# Reshaping a nanobody against mouse heart fatty acid-binding protein

Our target was mouse heart fatty acid-binding protein: ADAFVGTWKLVDSKNFDDYMKSLGVGFATRQVASMTKPTTIIEKNGDTITIKTQSTFKNTEINFQLGIEFDEVTADDRKVKSLVTLDGGKLIHVQKWNGQETTLTRELVDGKLILTLTHGSVVSTRTYEKEA

Our starting binder was this nanobody: EVQLVESGGGLVQPGGSLTLSCAASGSSISKYIMAWYRQAPGKKRELVAGISSTGNTIYMDSVKGRFTISRDNAKNSVYLQMNSLRAEDTAVYYCAAPSLSPGSPTYWGQGTLVTVSS

The predicted pose of the binder on its target:
């Protein structure tokens, strides 16, 4: 988990509009979100991991321990139950609400942070690079 | 609920300028994200510029450096200054308040036509 620590800036995004649409995010909001390039800050203090996402229009922060379910309000205002685990070097974040689920998988590939967003058959890949 | 009315559209020659205004009523826009969208005939509506409640802005690539979005919360208004206009900027321009919250609608104006033509 220490390898994920750092400040990461979005540099590439594929299929994010379809992912947001699958979550029920409206057209106008999807356009705004697609035009932003957020910064993700990952910190670790003992067993507690903090992930902050900062963008032009919305900032979020979650604090969790691996394997311990927690309540999360997402950037699109879903109230979800979240569980984050580390498996095979991947940080796997499952969000559940109203009988649905979506998975946010973070992994390091060639020094880049790859965020894979899955909801049903819809998959989005967002690539972050580390800032100094 | 918020009602939005655009004004300032018209016919302009290439290289010209226009200022679009969006007057809001019904509720204060001070807490809302505000944005301008445009739709050319036969094209999909697209985001042109957005401005956060605190004044942070984004622009589509093709208008950066030419267009400026601004807001005046005291006048409950949003503006789009359009400079160096090109034929490809011809469209109906819509003011909107996109919602990030589930169950909250996006509020749209009825649009104002901008025609850039020799």
């Amino acid at each position: 988990a220490d390898a994920f620590v750092g400040t990461w800036k979005l540099v590439d995004s594929k299929n994010f509009d379809d992912y947001m649409k699958s979550l029920g995010v409206g057209f106008a909001t999807r356009q705004v979100a697609s035009m932003t390039k957020p910064t993700t800050i990952i910190e670790k203090n003992g067993d507690t991991i903090t992930i902050k996402t900062q963008s032009t229009f919305k900032n979020t922060e979650i604090n969790f321990q691996l394997g311990i379910e927690f309540d999360e309000v997402t950037a699109d205002d879903r109230k979800v139950k979240s569980l984050v685990t580390l498996d095979g070097g991947k940080l796997i974040h499952v969000q559940k609400w109203n009988g649905q689920e979506t998975t946010l998988t973070r992994e390091l590939v060639d020094g880049k942070l790859i965020l894979t967003l899955t909801h049903g058959s819809v998959v989005s890949t967002r690539t972050y690079e580390k800032e100094a | 609920e918020v009602q939005l009315v655009e004004s300032g559209g018209g016919l302009v020659q290439p290289g010209g300028s226009l200022t679009l205004s969006c007057a809001a009523s019904g509720s204060s826009i001070s807490k809302y994200i505000m944005a301008w969208y445009r739709q050319a005939p036969g094209k999909k509506r697209e985001l042109v510029a957005g401005i956060s409640s605190t004044g942070n802005t984004i622009y589509m690539d093709s208008v950066k450096g030419r267009f400026t979005i601004s807001r005046d919360n005291a006048k409950n208004s949003v503006y789009l200054q359009m400079n160096s206009l090109r034929a490809e900027d011809t469209a109906v321009y819509y003011c909107a308040a996109p919602s990030l919250s589930p169950g909250s609608p996006t509020y749209w104006g009825q649009g104002t036509l901008v025609t850039v033509s020799s």

We begin at the site, numbering each chain sequentially rather than by an antibody convention. The binder's framework residues Y37, R45, L47 and W108 lay against a helical patch formed by target F27, A28, Q31, V32 and M35. Binder I33 in CDR1, with S52 and I58 in CDR2, gathered around F57 on a target loop, while CDR3 reached target A28, T29, K58, D76 and D77. All structures and binding effects here were computed, and would need experiments to confirm them.

## G103->F

Once the binder carried G103->F in CDR3, binding was expected to stay about level with the starting design. Glycine had made no lasting contact, and phenylalanine only grazed target D77, an unpromising partner for a nonpolar ring. Binder P98 gained contact with target V32, but some framework packing slipped away. The starting design remained the current lead.

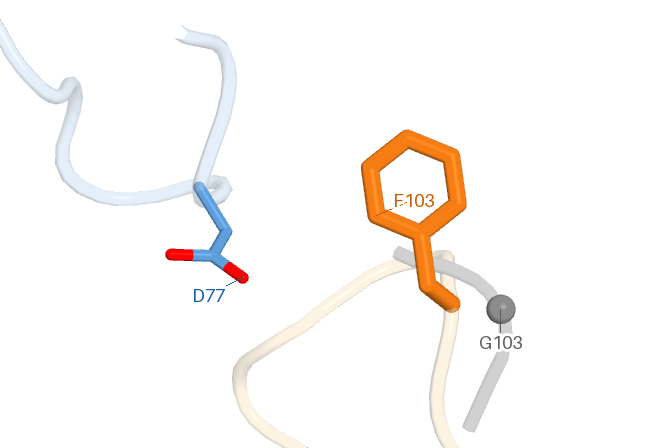
Binder G103->F near target D77, with the old residue in gray, the new in orange and the target's in blue. Dashes in these pictures mark polar contacts in a single prediction; the description keeps to bonds found in a majority of the models.

## I33->L and I51->F

The next variant paired I33->L with I51->F, and it appeared to impair modeled binding severely. Binder I33 had rested against target F57, which I51 only brushed. The variant could not be placed reliably on the target, so contacts could not explain the loss. Neither substitution was kept.

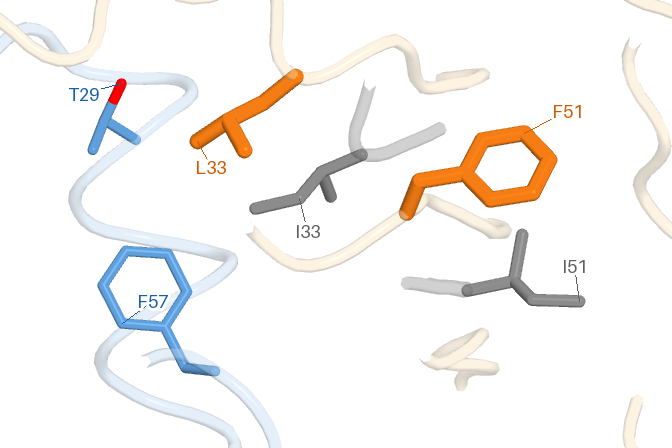
Binder I33->L and I51->F, with target T29 and F57.

## S99->G

With S99->G in CDR3, predicted binding held roughly steady. Serine had hydrogen-bonded to target T29 through its backbone, and glycine did the same, suggesting that the side chain was dispensable. The current lead kept its serine.

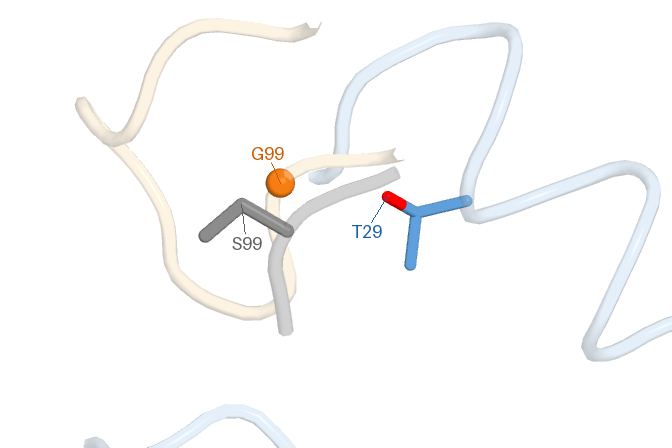
Binder S99->G beside target T29.

## T57->A and P98->V

Once T57->A and P98->V were introduced, binding was expected to increase slightly. In CDR2, binder position 57 skimmed target T56 both before and after. In CDR3, valine retained proline's contact with target A28 and added T29. A small branched side chain may have fitted that helix more closely, although neither substitution was tested alone. Both were carried forward in the current lead.

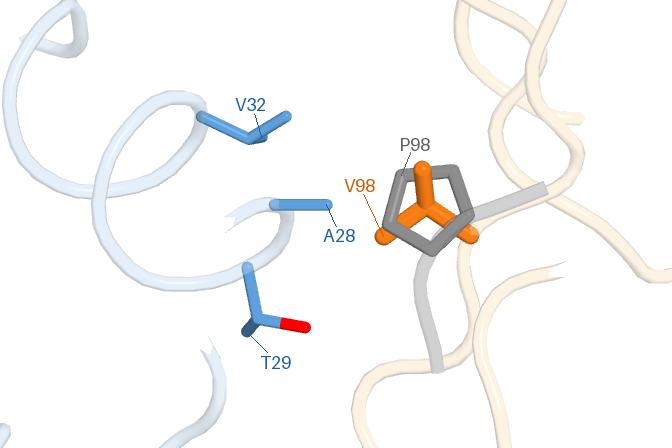
Binder P98->V, with target A28, T29 and V32.

## I33->V and S101->E

Here I33->V and S101->E were modeled together, and they appeared to impair binding greatly. Valine still met target F57, but glutamate lost serine's hydrogen bond to target D77, plausibly because the acidic side chains repelled each other. The backbone of binder G103 bonded to D77 instead, while binder V98 and S99 lost their hold on the helix. The pair was discarded, its separate effects unresolved.

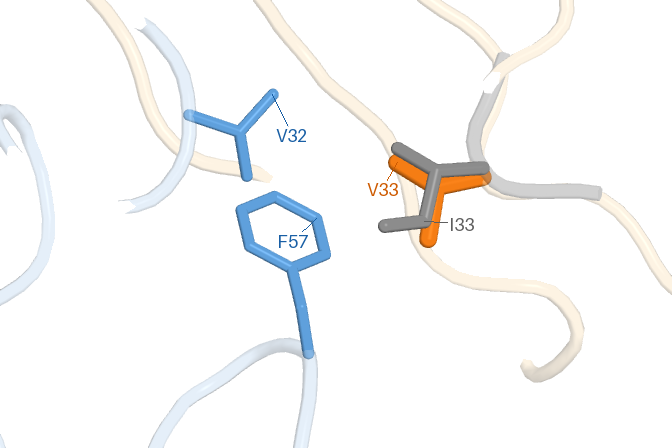
Binder I33->V, with target V32 and F57.

## Y59->V

With Y59->V in CDR2, predicted binding weakened. Both residues made only glancing contact with target M35, yet binder I58 lost target T56, V98 lost T29, and S101 lost its hydrogen bond to D77. Tyrosine may therefore have supported the interface indirectly, and it stayed.

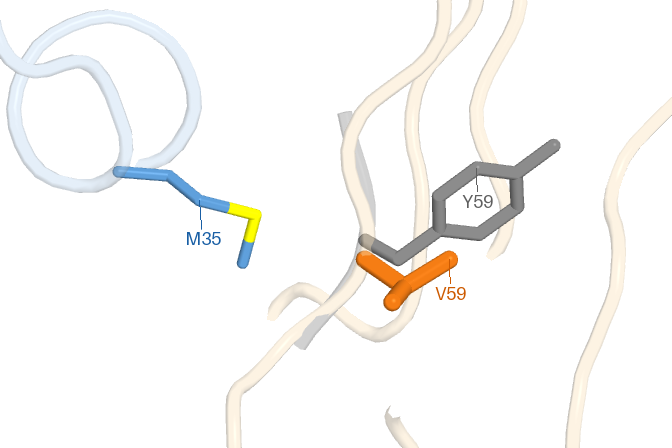
Binder Y59->V near target M35.

## S99->Y

Once S99->Y was made, binding was expected to decrease relative to the current lead. The backbone hydrogen bond to target T29 gave way to a faint touch, and binder S101 lost its bond to target D77. Since glycine had been tolerated here, we might infer that the bulky ring displaced the loop. Serine was retained.

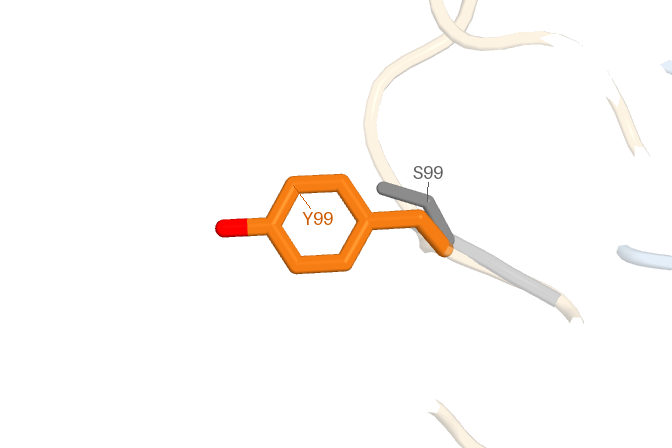
Binder S99->Y, with no target residue near enough to be drawn.

## G50->V

The substitution modeled next, G50->V in CDR2, appeared to impair binding. Glycine had scarcely reached target F57, whereas valine packed against both V32 and F57. However, binder Y37 and R45 came away from target F27, and binder L47 lost its backbone hydrogen bond to target Q31. The added bulk may have wedged the framework off the helix, and it was not kept.

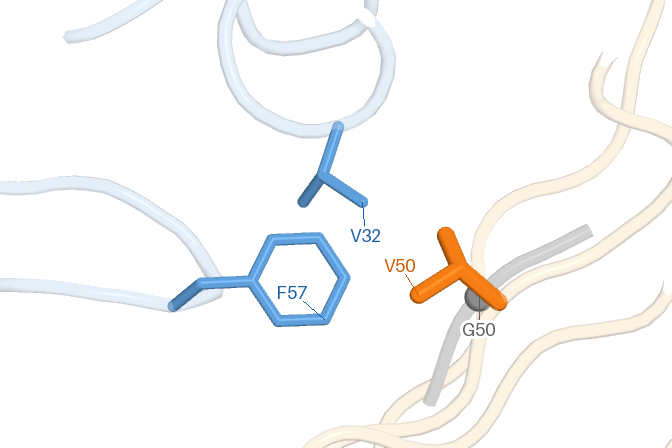
Binder G50->V, with target V32 and F57.

## I51->W and N56->F

With I51->W and N56->F in CDR2, predicted binding weakened. Tryptophan lost isoleucine's light touch on target F57, while phenylalanine settled against target T56, which asparagine had only brushed. Binder S52, S53 and T54 gained hydrogen bonds to that target loop's backbone. These apparently did not offset the packing lost by binder Y37 on target Q31 and by I58 on M35 and T56. The pair was dropped.

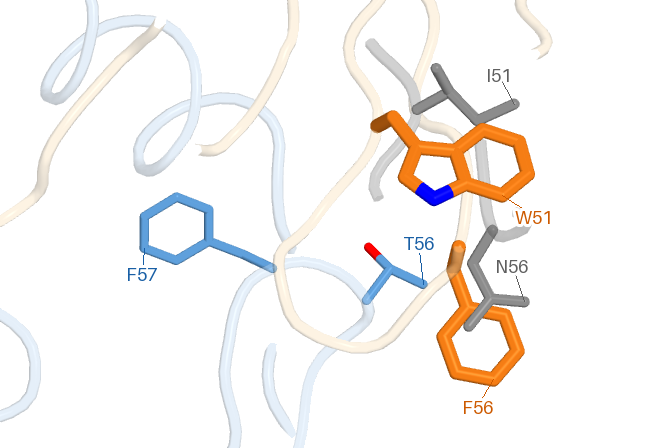
Binder N56->F and I51->W, with target T56 and F57.

## L100->Y and T106->R

Once CDR3 carried L100->Y and T106->R, binding was expected to decrease. Tyrosine kept leucine's contacts with target F57 and K58 and added T29, while arginine, like threonine, lay against target A28. But binder S99 and S101 lost their hydrogen bonds, and Y37 left target F27. Either larger side chain could have shifted the loop, and neither was adopted.

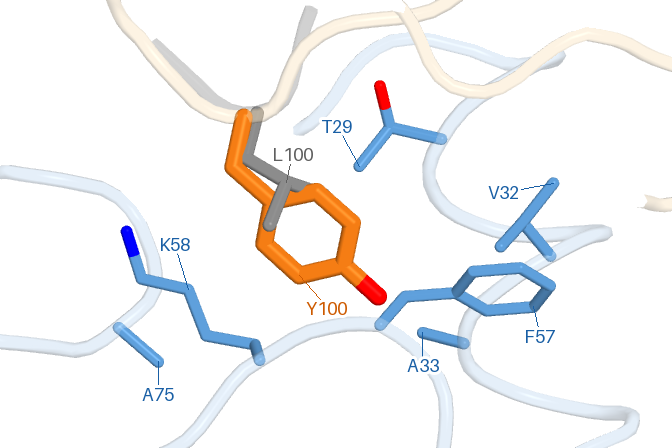
Binder L100->Y among target residues including T29, F57 and K58.

## P102->N

In this variant P102->N was modeled, and it appeared to enhance binding. The CDR3 proline had rested against target D76 and D77. Asparagine stayed against D76 and hydrogen-bonded to it, also joining it backbone to backbone, and bonded to the backbone of target L23. Proline lacks a backbone NH, so replacing it may have helped through the main chain as well as the side chain. This became the current lead.

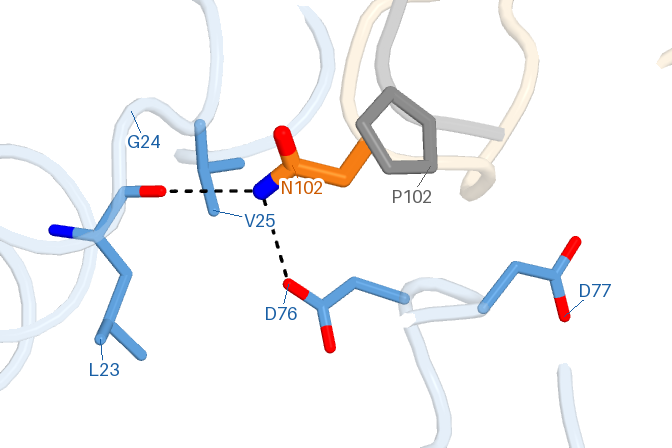
Binder P102->N, with target L23, G24, V25, D76 and D77.

## L100->D

With L100->D, predicted binding weakened sharply. Aspartate formed a salt bridge with target K58 but gave up leucine's packing against target F57. Nearby, binder N102 lost its bonds to the backbones of target L23 and D76. Pairing charges seemed poor compensation for nonpolar contact and a well-seated loop, and leucine stayed.

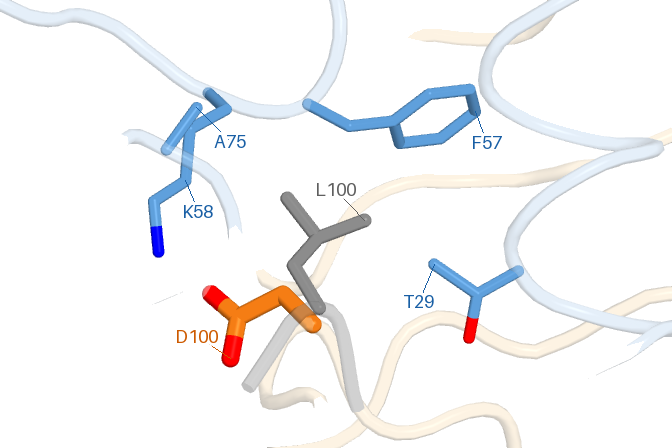
Binder L100->D, with target T29, F57, K58 and A75.

## N102->R

Once N102->R was considered, binding was expected to stay about level with the current lead. Arginine preserved the backbone bond to target D76 and lay along target V25 and R78. That packing may have been offset by repulsion from R78 and the loss of asparagine's other hydrogen bonds, along with that of binder S101. The current lead was unchanged.

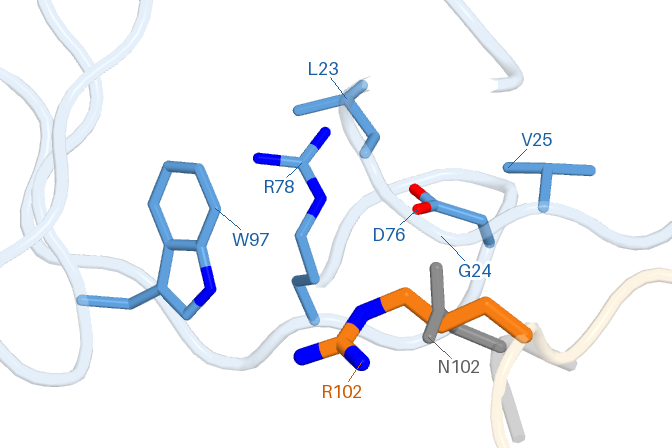
Binder N102->R among target residues including V25, D76 and R78.

## S52->N

When S52->N was modeled in CDR2, it appeared to impair binding. Asparagine maintained serine's contact with target F57 and added a hydrogen bond to the backbone of target T56. Across the interface, though, binder N102 lost its bonds to target D76, and S101 its packing against D77. The local gain may have come at CDR3's expense, and serine was retained.

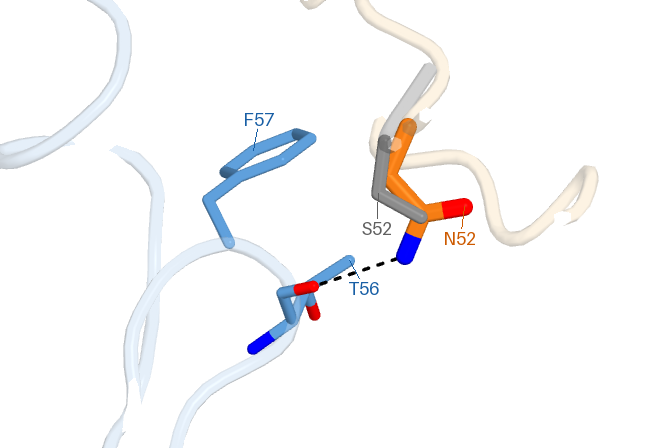
Binder S52->N, with target T56 and F57.

## N102->I

With N102->I, predicted binding improved. Isoleucine kept the backbone bond to target D76, shed asparagine's other hydrogen bonds, and nestled against target L23, G24, V25, D76 and R78. Every replacement for proline had made that backbone bond, so isoleucine's advantage plausibly came from broad nonpolar packing without arginine's charge. It joined the current lead.

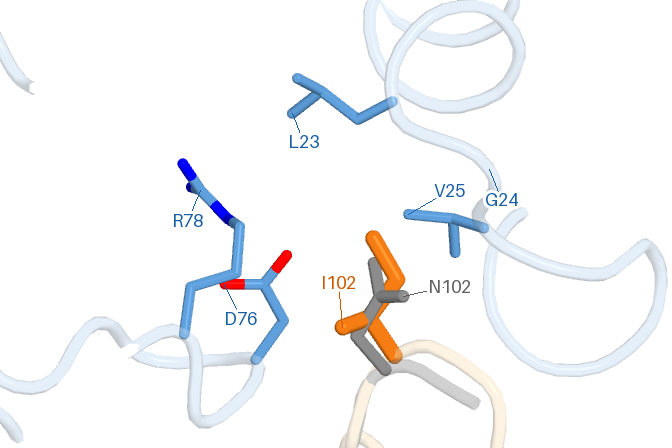
Binder N102->I, with target L23, G24, V25, D76 and R78.

## What this target wanted

The best design overall carried T57->A, P98->V and P102->I, and was predicted to bind far better than the start, with a confidently modeled interface: EVQLVESGGGLVQPGGSLTLSCAASGSSISKYIMAWYRQAPGKKRELVAGISSTGNAIYMDSVKGRFTISRDNAKNSVYLQMNSLRAEDTAVYYCAAVSLSIGSPTYWGQGTLVTVSS

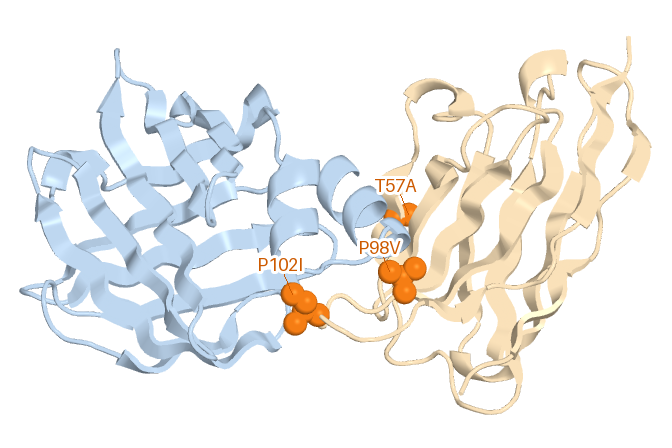
The whole final complex, with the target pale blue, the binder pale orange and side chains differing from the start as orange spheres.

The predictions favored keeping binder Y37, R45, L47 and W108 against the target's helical patch, and I33, S52, I58 and L100 around target F57. In the binder's CDR3, they favored a small residue at 99, nonpolar leucine at 100, and serine at 101 bonding to target D77. Valine suited 98, though its slight benefit was seen only alongside A57. The clearest gains came at 102, where the preferred residue combined a backbone bond to target D76 with a branched nonpolar side chain against target L23 through V25.

They disfavored bulk at binder positions 50 and 99, aspartate at 100, asparagine at 52 and valine at 59. Changes at 33, 51, 56, 101 and 106 also fared poorly, but were tested only in pairs. Above all, the predictions favored new contacts that left both the framework and CDR3 seated on the target.